The target was a PIG-L family deacetylase from Bacteroidales.

Target sequence: MNRREMLKASGTLLAGMTLFGPQALAAATTENPTDRKSSKSASKRKALVIGAHPDDPENVGGTMLLLREAGWDVAAVYMTRGEGGIKGKTGDEAAAIRTEEAIEACKILDVRPIFMTQIDGNTEINKERYAEMREVIAAEQPDLVITHWPIDGHPDHRVCSLLVYDAWRRLGYNFELYYFETMTGTQTQYFQPTDYVDISRVAERKHKAYFAHVSQNTTKSFARYHDRVERFRGLEFRCERAEAFVHLRRDTSDIEF

Starting minibinder sequence: MRYLIIISPNVVIAFHSPRSPPEMRRLIRELAAAPPEEKRRLARKVRRYARENGDRLNIDYSD

Folding the sequences together gives this model.
Amino acid sequence: MNRREMLKASGTLLAGMTLFGPQALAAATTENPTDRKSSKSASKRKALVIGAHPDDPENVGGTMLLLREAGWDVAAVYMTRGEGGIKGKTGDEAAAIRTEEAIEACKILDVRPIFMTQIDGNTEINKERYAEMREVIAAEQPDLVITHWPIDGHPDHRVCSLLVYDAWRRLGYNFELYYFETMTGTQTQYFQPTDYVDISRVAERKHKAYFAHVSQNTTKSFARYHDRVERFRGLEFRCERAEAFVHLRRDTSDIEF
Amino acid sequence: MRYLIIISPNVVIAFHSPRSPPEMRRLIRELAAAPPEEKRRLARKVRRYARENGDRLNIDYSD
Repeated sequence: MNRREMLKASGTLLAGMTLFGPQALAAATTENPTDRKSSKSASKRKALVIGAHPDDPENVGGTMLLLREAGWDVAAVYMTRGEGGIKGKTGDEAAAIRTEEAIEACKILDVRPIFMTQIDGNTEINKERYAEMREVIAAEQPDLVITHWPIDGHPDHRVCSLLVYDAWRRLGYNFELYYFETMTGTQTQYFQPTDYVDISRVAERKHKAYFAHVSQNTTKSFARYHDRVERFRGLEFRCERAEAFVHLRRDTSDIEF
Repeated sequence: MRYLIIISPNVVIAFHSPRSPPEMRRLIRELAAAPPEEKRRLARKVRRYARENGDRLNIDYSD
């Protein structure tokens, strides 16, 4: 499938699911949002959780569930369709399977899935890919974006992270940016969390959404890795389970744009 | 310290550090457990504490 056909398939597959994004309310900058809460429009706040592959945004499934309960519009953004992620399948076959798994996970999380056009295992950083990420984020006009911590063992996680960081700068730092860890314990390196969310009350539903990714052996991966990471962050935060983040603060030195 | 707190009638979500001052952690827990009619009053207490300590606080509250 060439790039143009992949883009059409993504657009067609997502049309009914991503059309819920009218122009967002003017996002408060990090400088003033608390002082203007009452002046915000009636439009919903919006969060994007941006990951490289099907199952990556689900690392933030607890926080996504809580944001939905708070009335936020939430989308899980998948940079790829996981084309290389199933042994013995063609890229198109794996993409079809993993797309359906992500859609099911998003139903469980009550979030919108958005699929971008990069290919698993062959992700790129170039002018076109910077533009694609920036345009997806700009079209959604989020108040909050959460994506991969950049020092990660998986090259596609690093690509996703850097593309989102560039979009954050070029869009004028107009949303809060947080980084999540991959819940395998060893892929994410030098991750020193600044912020935690207690997910204990919604953890079971988060796990059900993760288990929708059947092709990824998620019940085994959960027992081996995710269960331990969530409980360790819970130990640090004095709750049963937590999701941990690094909050990227705007550079406020004398750099002007 | 920086805080992001999202408040609705049904849920309070607080992004914050385990190293937040004990009083702020207590105020956030109190806010999270409060009935809907008390959340705005308790949010004002959290705001006052943050201001008095020079902290940055972002609260999103939906009516």

Nothing here was measured; every structure and every effect on binding is a prediction.

The first step made the change R2Y in the binder's first strand. Binding-wise, the variant was predicted to be improved. Arginine had rested against target H247, with its positive charge close to that of target R249. Tyrosine lay against both residues and formed a hydrogen bond with target E176, while the pose shifted and binder R47 lost contact with target T34. Trading a likely repulsion for packing and a hydrogen bond probably explained the gain. This variant became the template, the design on which further changes were made.

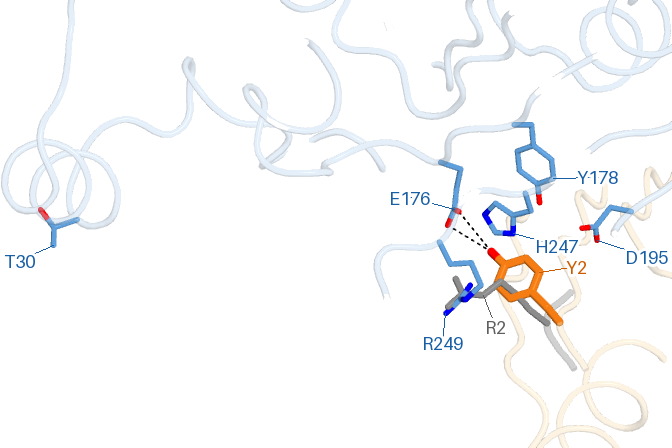
R2Y is shown with target T30, E176, Y178, D195, H247 and R249, with the old side chain gray, the new one orange and target residues blue. In every panel, a dashed line is a polar contact in that particular model; only those that persist from model to model count as bonds in the text.

The next step tried D60I in the third strand. Honestly, the mutant looked like an improvement in predicted binding. Aspartate had formed a salt bridge with target R45. In a shifted pose, isoleucine gave up that bridge but still touched R45 and also reached target W72. Nonpolar contact with the tryptophan was apparently worth more than the charge pair, and D60I was carried forward.

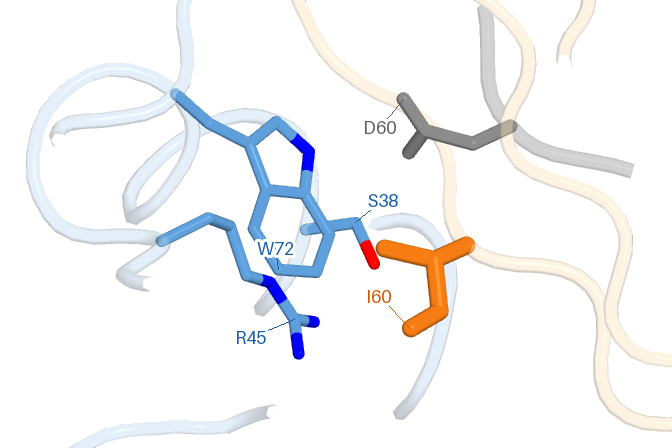
D60I is shown with target S38, R45 and W72.

Given A14N, in the second strand, the variant was expected to fall far short of the template in binding the target. Alanine and asparagine alike only grazed target Y196 and V197, so the contacts did not explain the loss. The pose did shift, and asparagine, which is larger and generally a poor strand former, may have disturbed this strand. Alanine stayed.

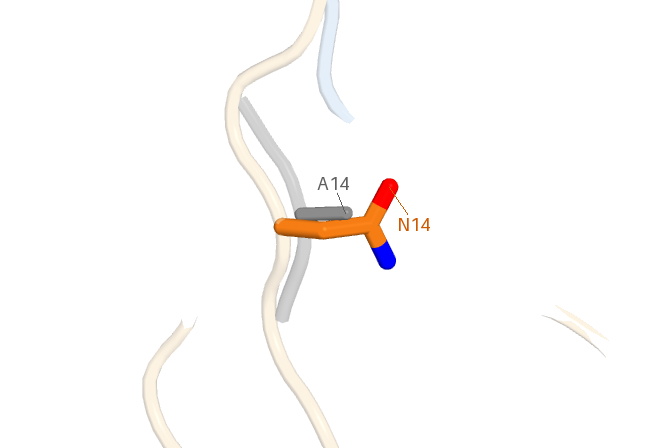
A14N is shown, with no target residue near enough to draw.

Predicted binding after Y2L was worse than that of the template. Leucine still lay against target H247 and R249 but could not hydrogen-bond to E176. New contacts from binder F15 to target D195 and from binder P18 to target E236 did not compensate. This suggested that tyrosine's hydroxyl or ring offered something beyond uncharged bulk, and Y2 was retained.

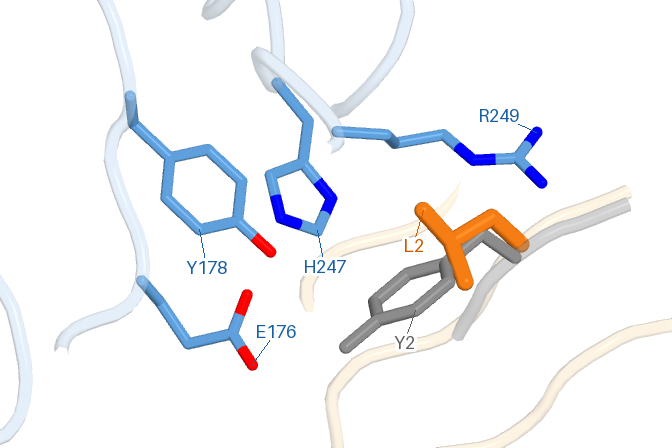
Y2L is shown with target E176, Y178, H247 and R249.

S17T and P18L came together in the loop after the second strand. In binding terms, the variant was predicted to be severely impaired. Serine had only brushed target T194, D195 and F237, whereas proline had sat against Y196 and F237. The variant could not be placed reliably on the target. Losing proline's rigid ring was a plausible cause, but the two changes could not be separated, and neither was kept.

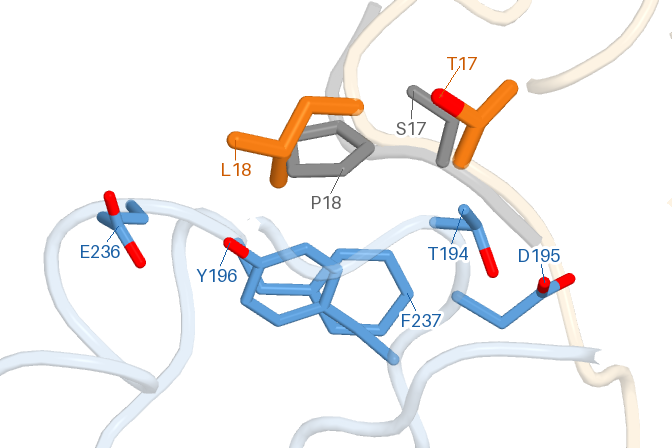
S17T and P18L are shown with target T194, D195, Y196, E236 and F237.

The following step paired R19D in that loop with R25F in the first helix. This mutant looked like a gain in modelled binding. Position 19 made no lasting contact with the target before or after. Binder R25 had hydrogen-bonded to the backbone of target F237 but sat near the like charge of R238, whereas phenylalanine packed against both. Replacing repulsion with packing was a likely explanation, although a contribution from R19D could not be excluded. Both changes entered the template.

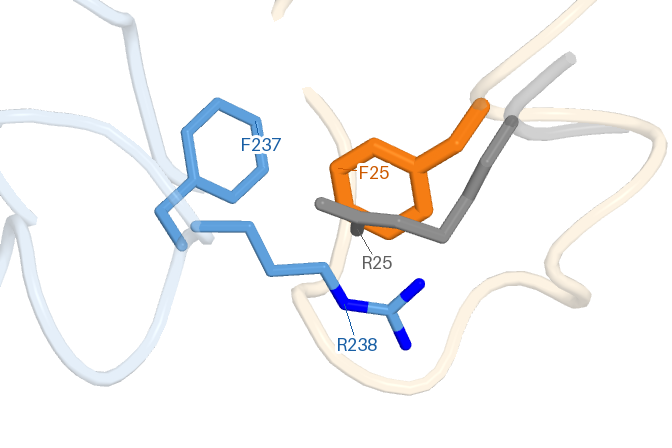
R25F is shown with target F237 and R238.

With S20A, the variant was expected to roughly equal the template in binding. Either side chain at this loop position merely skimmed target R238, so the serine hydroxyl seemed to contribute little. The template kept S20.

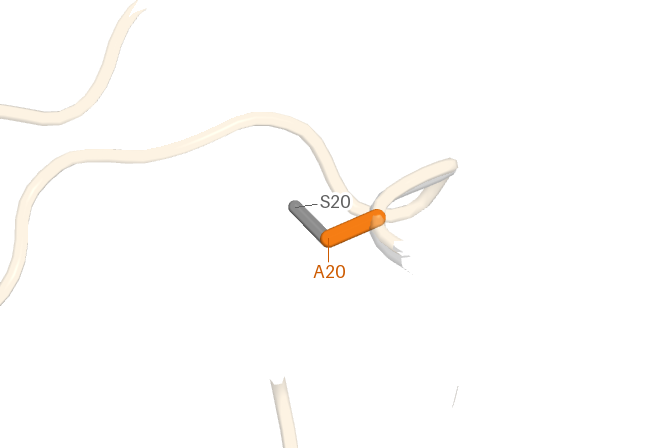
S20A is shown, with no target residue close enough to include.

Computed binding after R44E, in the second helix, was on par with that of the template. Neither residue held a contact with the target, which probably explained why reversing the charge mattered so little. A hydrogen bond from binder N58 to target E176 disappeared without evident cost. The change was not adopted.

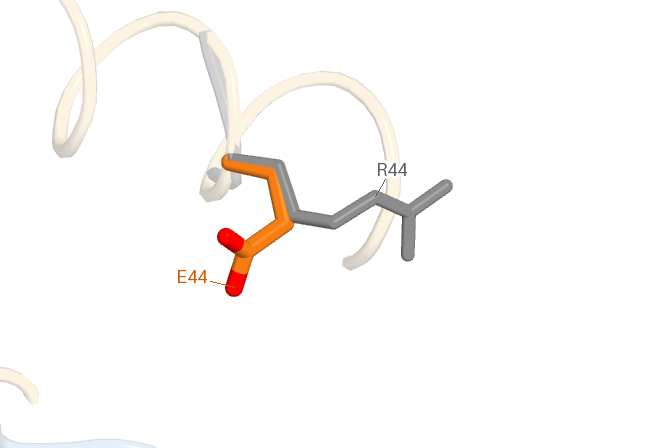
R44E is shown with the old binder laid onto the new pose and no target residue in range.

Another step combined F15Q and R29M. Binding-wise, the variant was predicted to be greatly impaired, and it had no trustworthy pose. Binder F15, in the second strand, had nestled among target T63, Y178, V197 and F245, while binder R29 had hydrogen-bonded to the backbone of target R238. Polar glutamine would suit that largely nonpolar patch poorly, and methionine lacks arginine's hydrogen-bond donors. Either change could have hurt, and both were discarded.

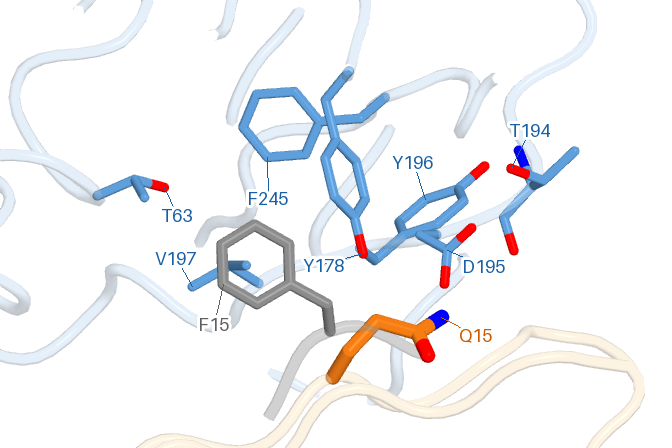
F15Q is shown laid onto the earlier design's pose, among target residues including T63, Y178, V197 and F245.

I60D then restored the starting residue at position 60. Frankly, the mutant looked like a step backward in predicted binding. The salt bridge with target R45 returned, but the packing against W72 vanished, as did hydrogen bonds from binder N58 to target E176 and from binder S62 to the backbone of target A70. The comparison thus favored isoleucine in both directions, and I60 stayed.

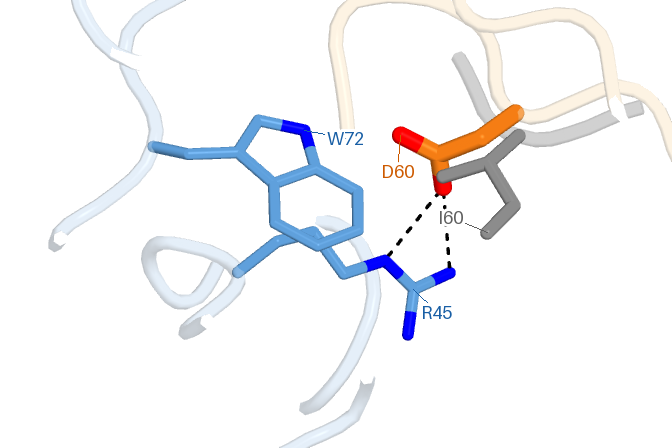
I60D is shown with target R45 and W72.

Given D55L, the variant was expected to bind about as well as the template. This loop position did not engage the target consistently as either aspartate or leucine, so the added nonpolar surface presumably had nothing to cover. The template was left as it was.

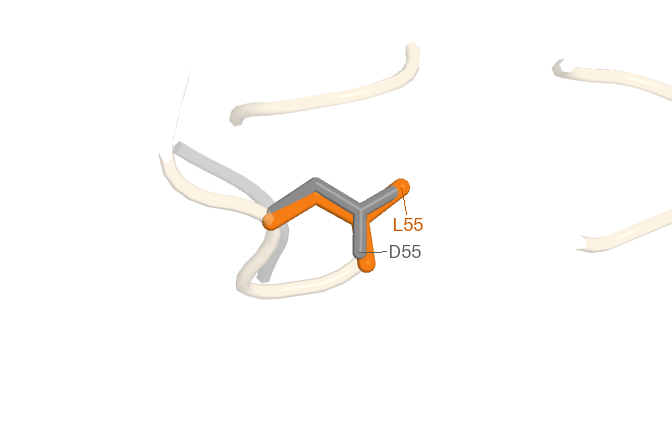
D55L is shown, with no target residue within drawing distance.

Modelled binding after H16F and F25R was far worse than that of the template. At position 16, phenylalanine preserved histidine's backbone-to-backbone hydrogen bond with target Y196 and its contact with F237. At position 25, arginine lost the packing against target F237 and R238 and again put a positive charge near R238. The pose also shifted. The contacts pointed toward F25R, but H16F was never tested alone and could not be assumed harmless. Neither was kept.

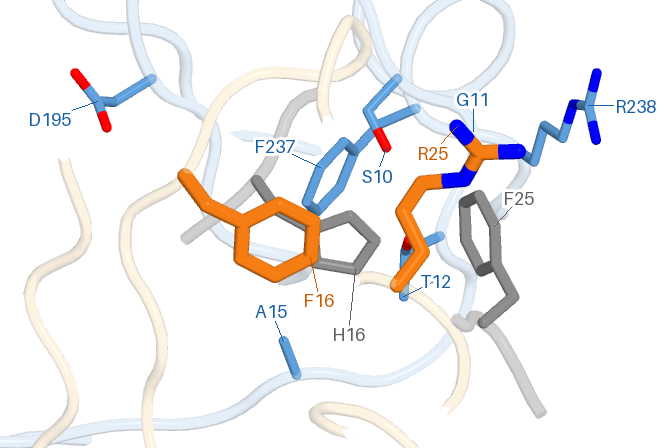
H16F and F25R are shown with target residues including D195, F237 and R238.

S8Y, in the first strand, was tried alongside P18V. For binding, the prediction was a heavily impaired variant, with no dependable placement on the target. Serine had touched target A70, and proline had rested on target Y196 and F237 while making a backbone hydrogen bond to R238. Tyrosine may have been too bulky, or valine may have altered the loop's shape. As before, proline was replaced together with another residue, which left its own role uncertain. Both changes were dropped.

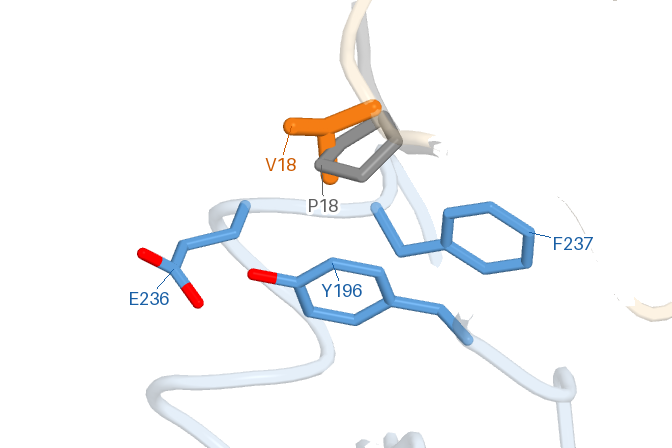
P18V is shown with target Y196, E236 and F237.

The S17H mutant honestly looked like a wash in predicted binding. Histidine settled against target T194, which serine had hardly reached, and binder F15 and P18 gained contacts with target D195 and E236, respectively. Meanwhile, binder N58 lost its hydrogen bond to target E176. Added contacts did not by themselves make a better design, and S17 remained.

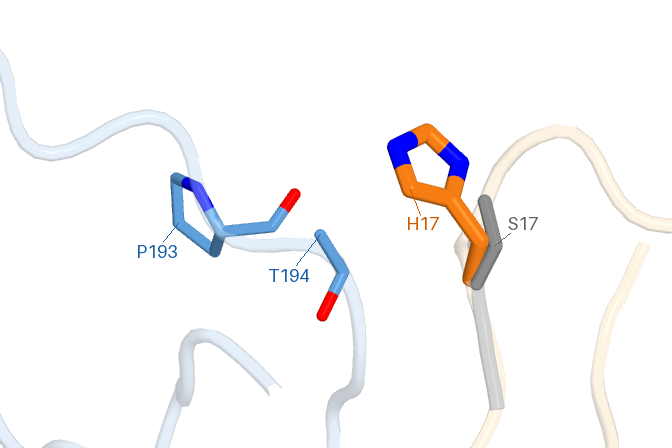
S17H is shown with target P193 and T194.

With I13M and I60D together, the variant was expected to bind far less well than the template. Methionine, in the second strand, touched target L66 and L67 as isoleucine had, while aspartate again exchanged contact with target W72 for the R45 salt bridge. Binder L4 lost contact with target Y178, and binder N58 its bond to target E176. Because I60D alone had cost less on the same template, I13M probably added to the damage, perhaps by fitting less snugly than branched isoleucine. The pair was rejected.

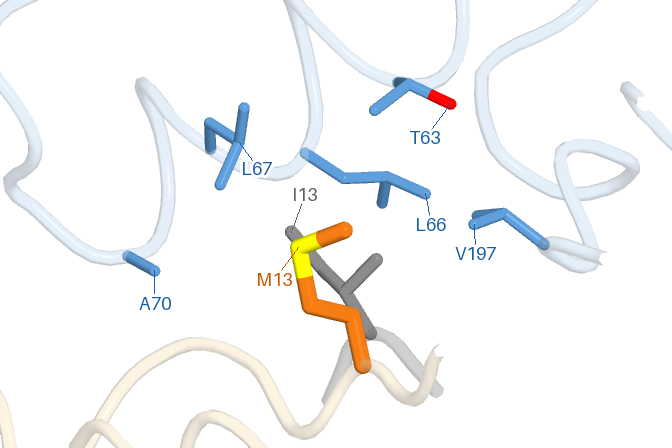
I13M is shown with target T63, L66, L67, A70 and V197.

Predicted binding after Y61F, in the third strand, was about level with that of the template. Neither ring made a persistent contact with the target, so the hydroxyl appeared dispensable. Binder F25 lost its contact with target R238 without a clear penalty. The template kept Y61.

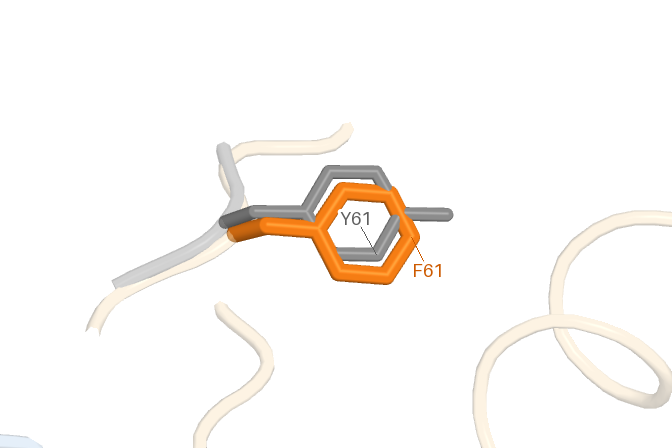
Y61F is shown, with no target residue near enough to appear.

V11Y enlarged a side chain in the second strand. Binding-wise, the variant was predicted to be badly impaired. Valine had fitted against E69 and A70 on a target helix. Tyrosine kept E69 but left A70 and reached target R201, while hydrogen bonds from binder N58 to target E176 and from binder S62 to target W72 were lost. The site seemed to suit a compact side chain, and V11 stayed.

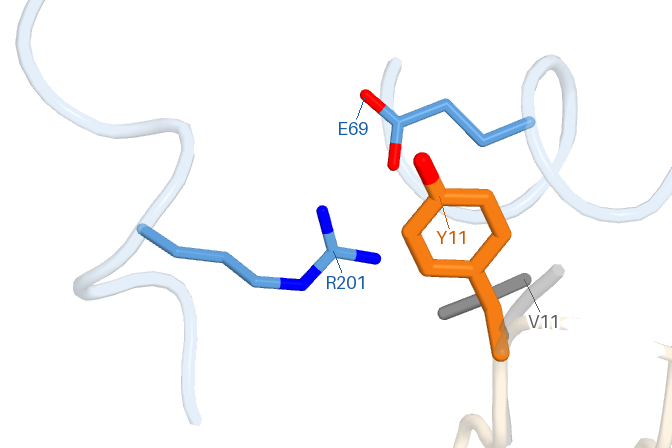
V11Y is shown with target E69 and R201, with the old binder laid onto the new pose.

The best design overall carried R2Y, R19D, R25F and D60I. It was predicted to bind far better than the start, and its interface was modelled with confidence.

Its sequence was: MYYLIIISPNVVIAFHSPDSPPEMFRLIRELAAAPPEEKRRLARKVRRYARENGDRLNIIYSD

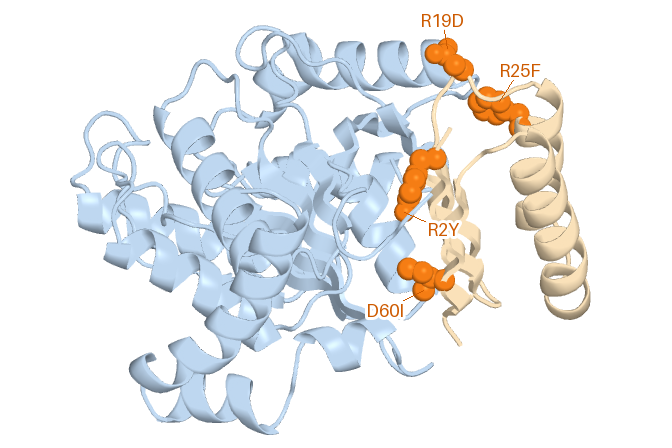
The whole final complex is shown with the target pale blue, the binder pale orange and the side chains that differ from the start as orange spheres.

Against this target, the predictions favored a binder whose second strand made a backbone hydrogen bond from H16 to target Y196 and presented well-fitted nonpolar side chains. These were compact V11 against target E69 and A70, branched I13 against L66 and L67, and aromatic F15 among T63, Y178, V197 and F245. Beside them, binder L4 and I6 covered target Y178 and W72, though neither was varied. The clearest preferences were for tyrosine at binder position 2, which both packed and hydrogen-bonded to target E176, and for isoleucine at position 60, against target R45 and W72. Support for F15, and for P18 and F25 around target F237, came only from paired changes.

The predictions argued against placing arginine at binder positions 2 and 25, beside target R249 and R238, and against giving up the W72 contact for a salt bridge. They also disfavored a bulky ring at position 11, asparagine at position 14, and both pairs of changes that removed P18. Single changes at the fringe of the interface or away from it, at binder positions 17, 20, 44, 55 and 61, made little predicted difference.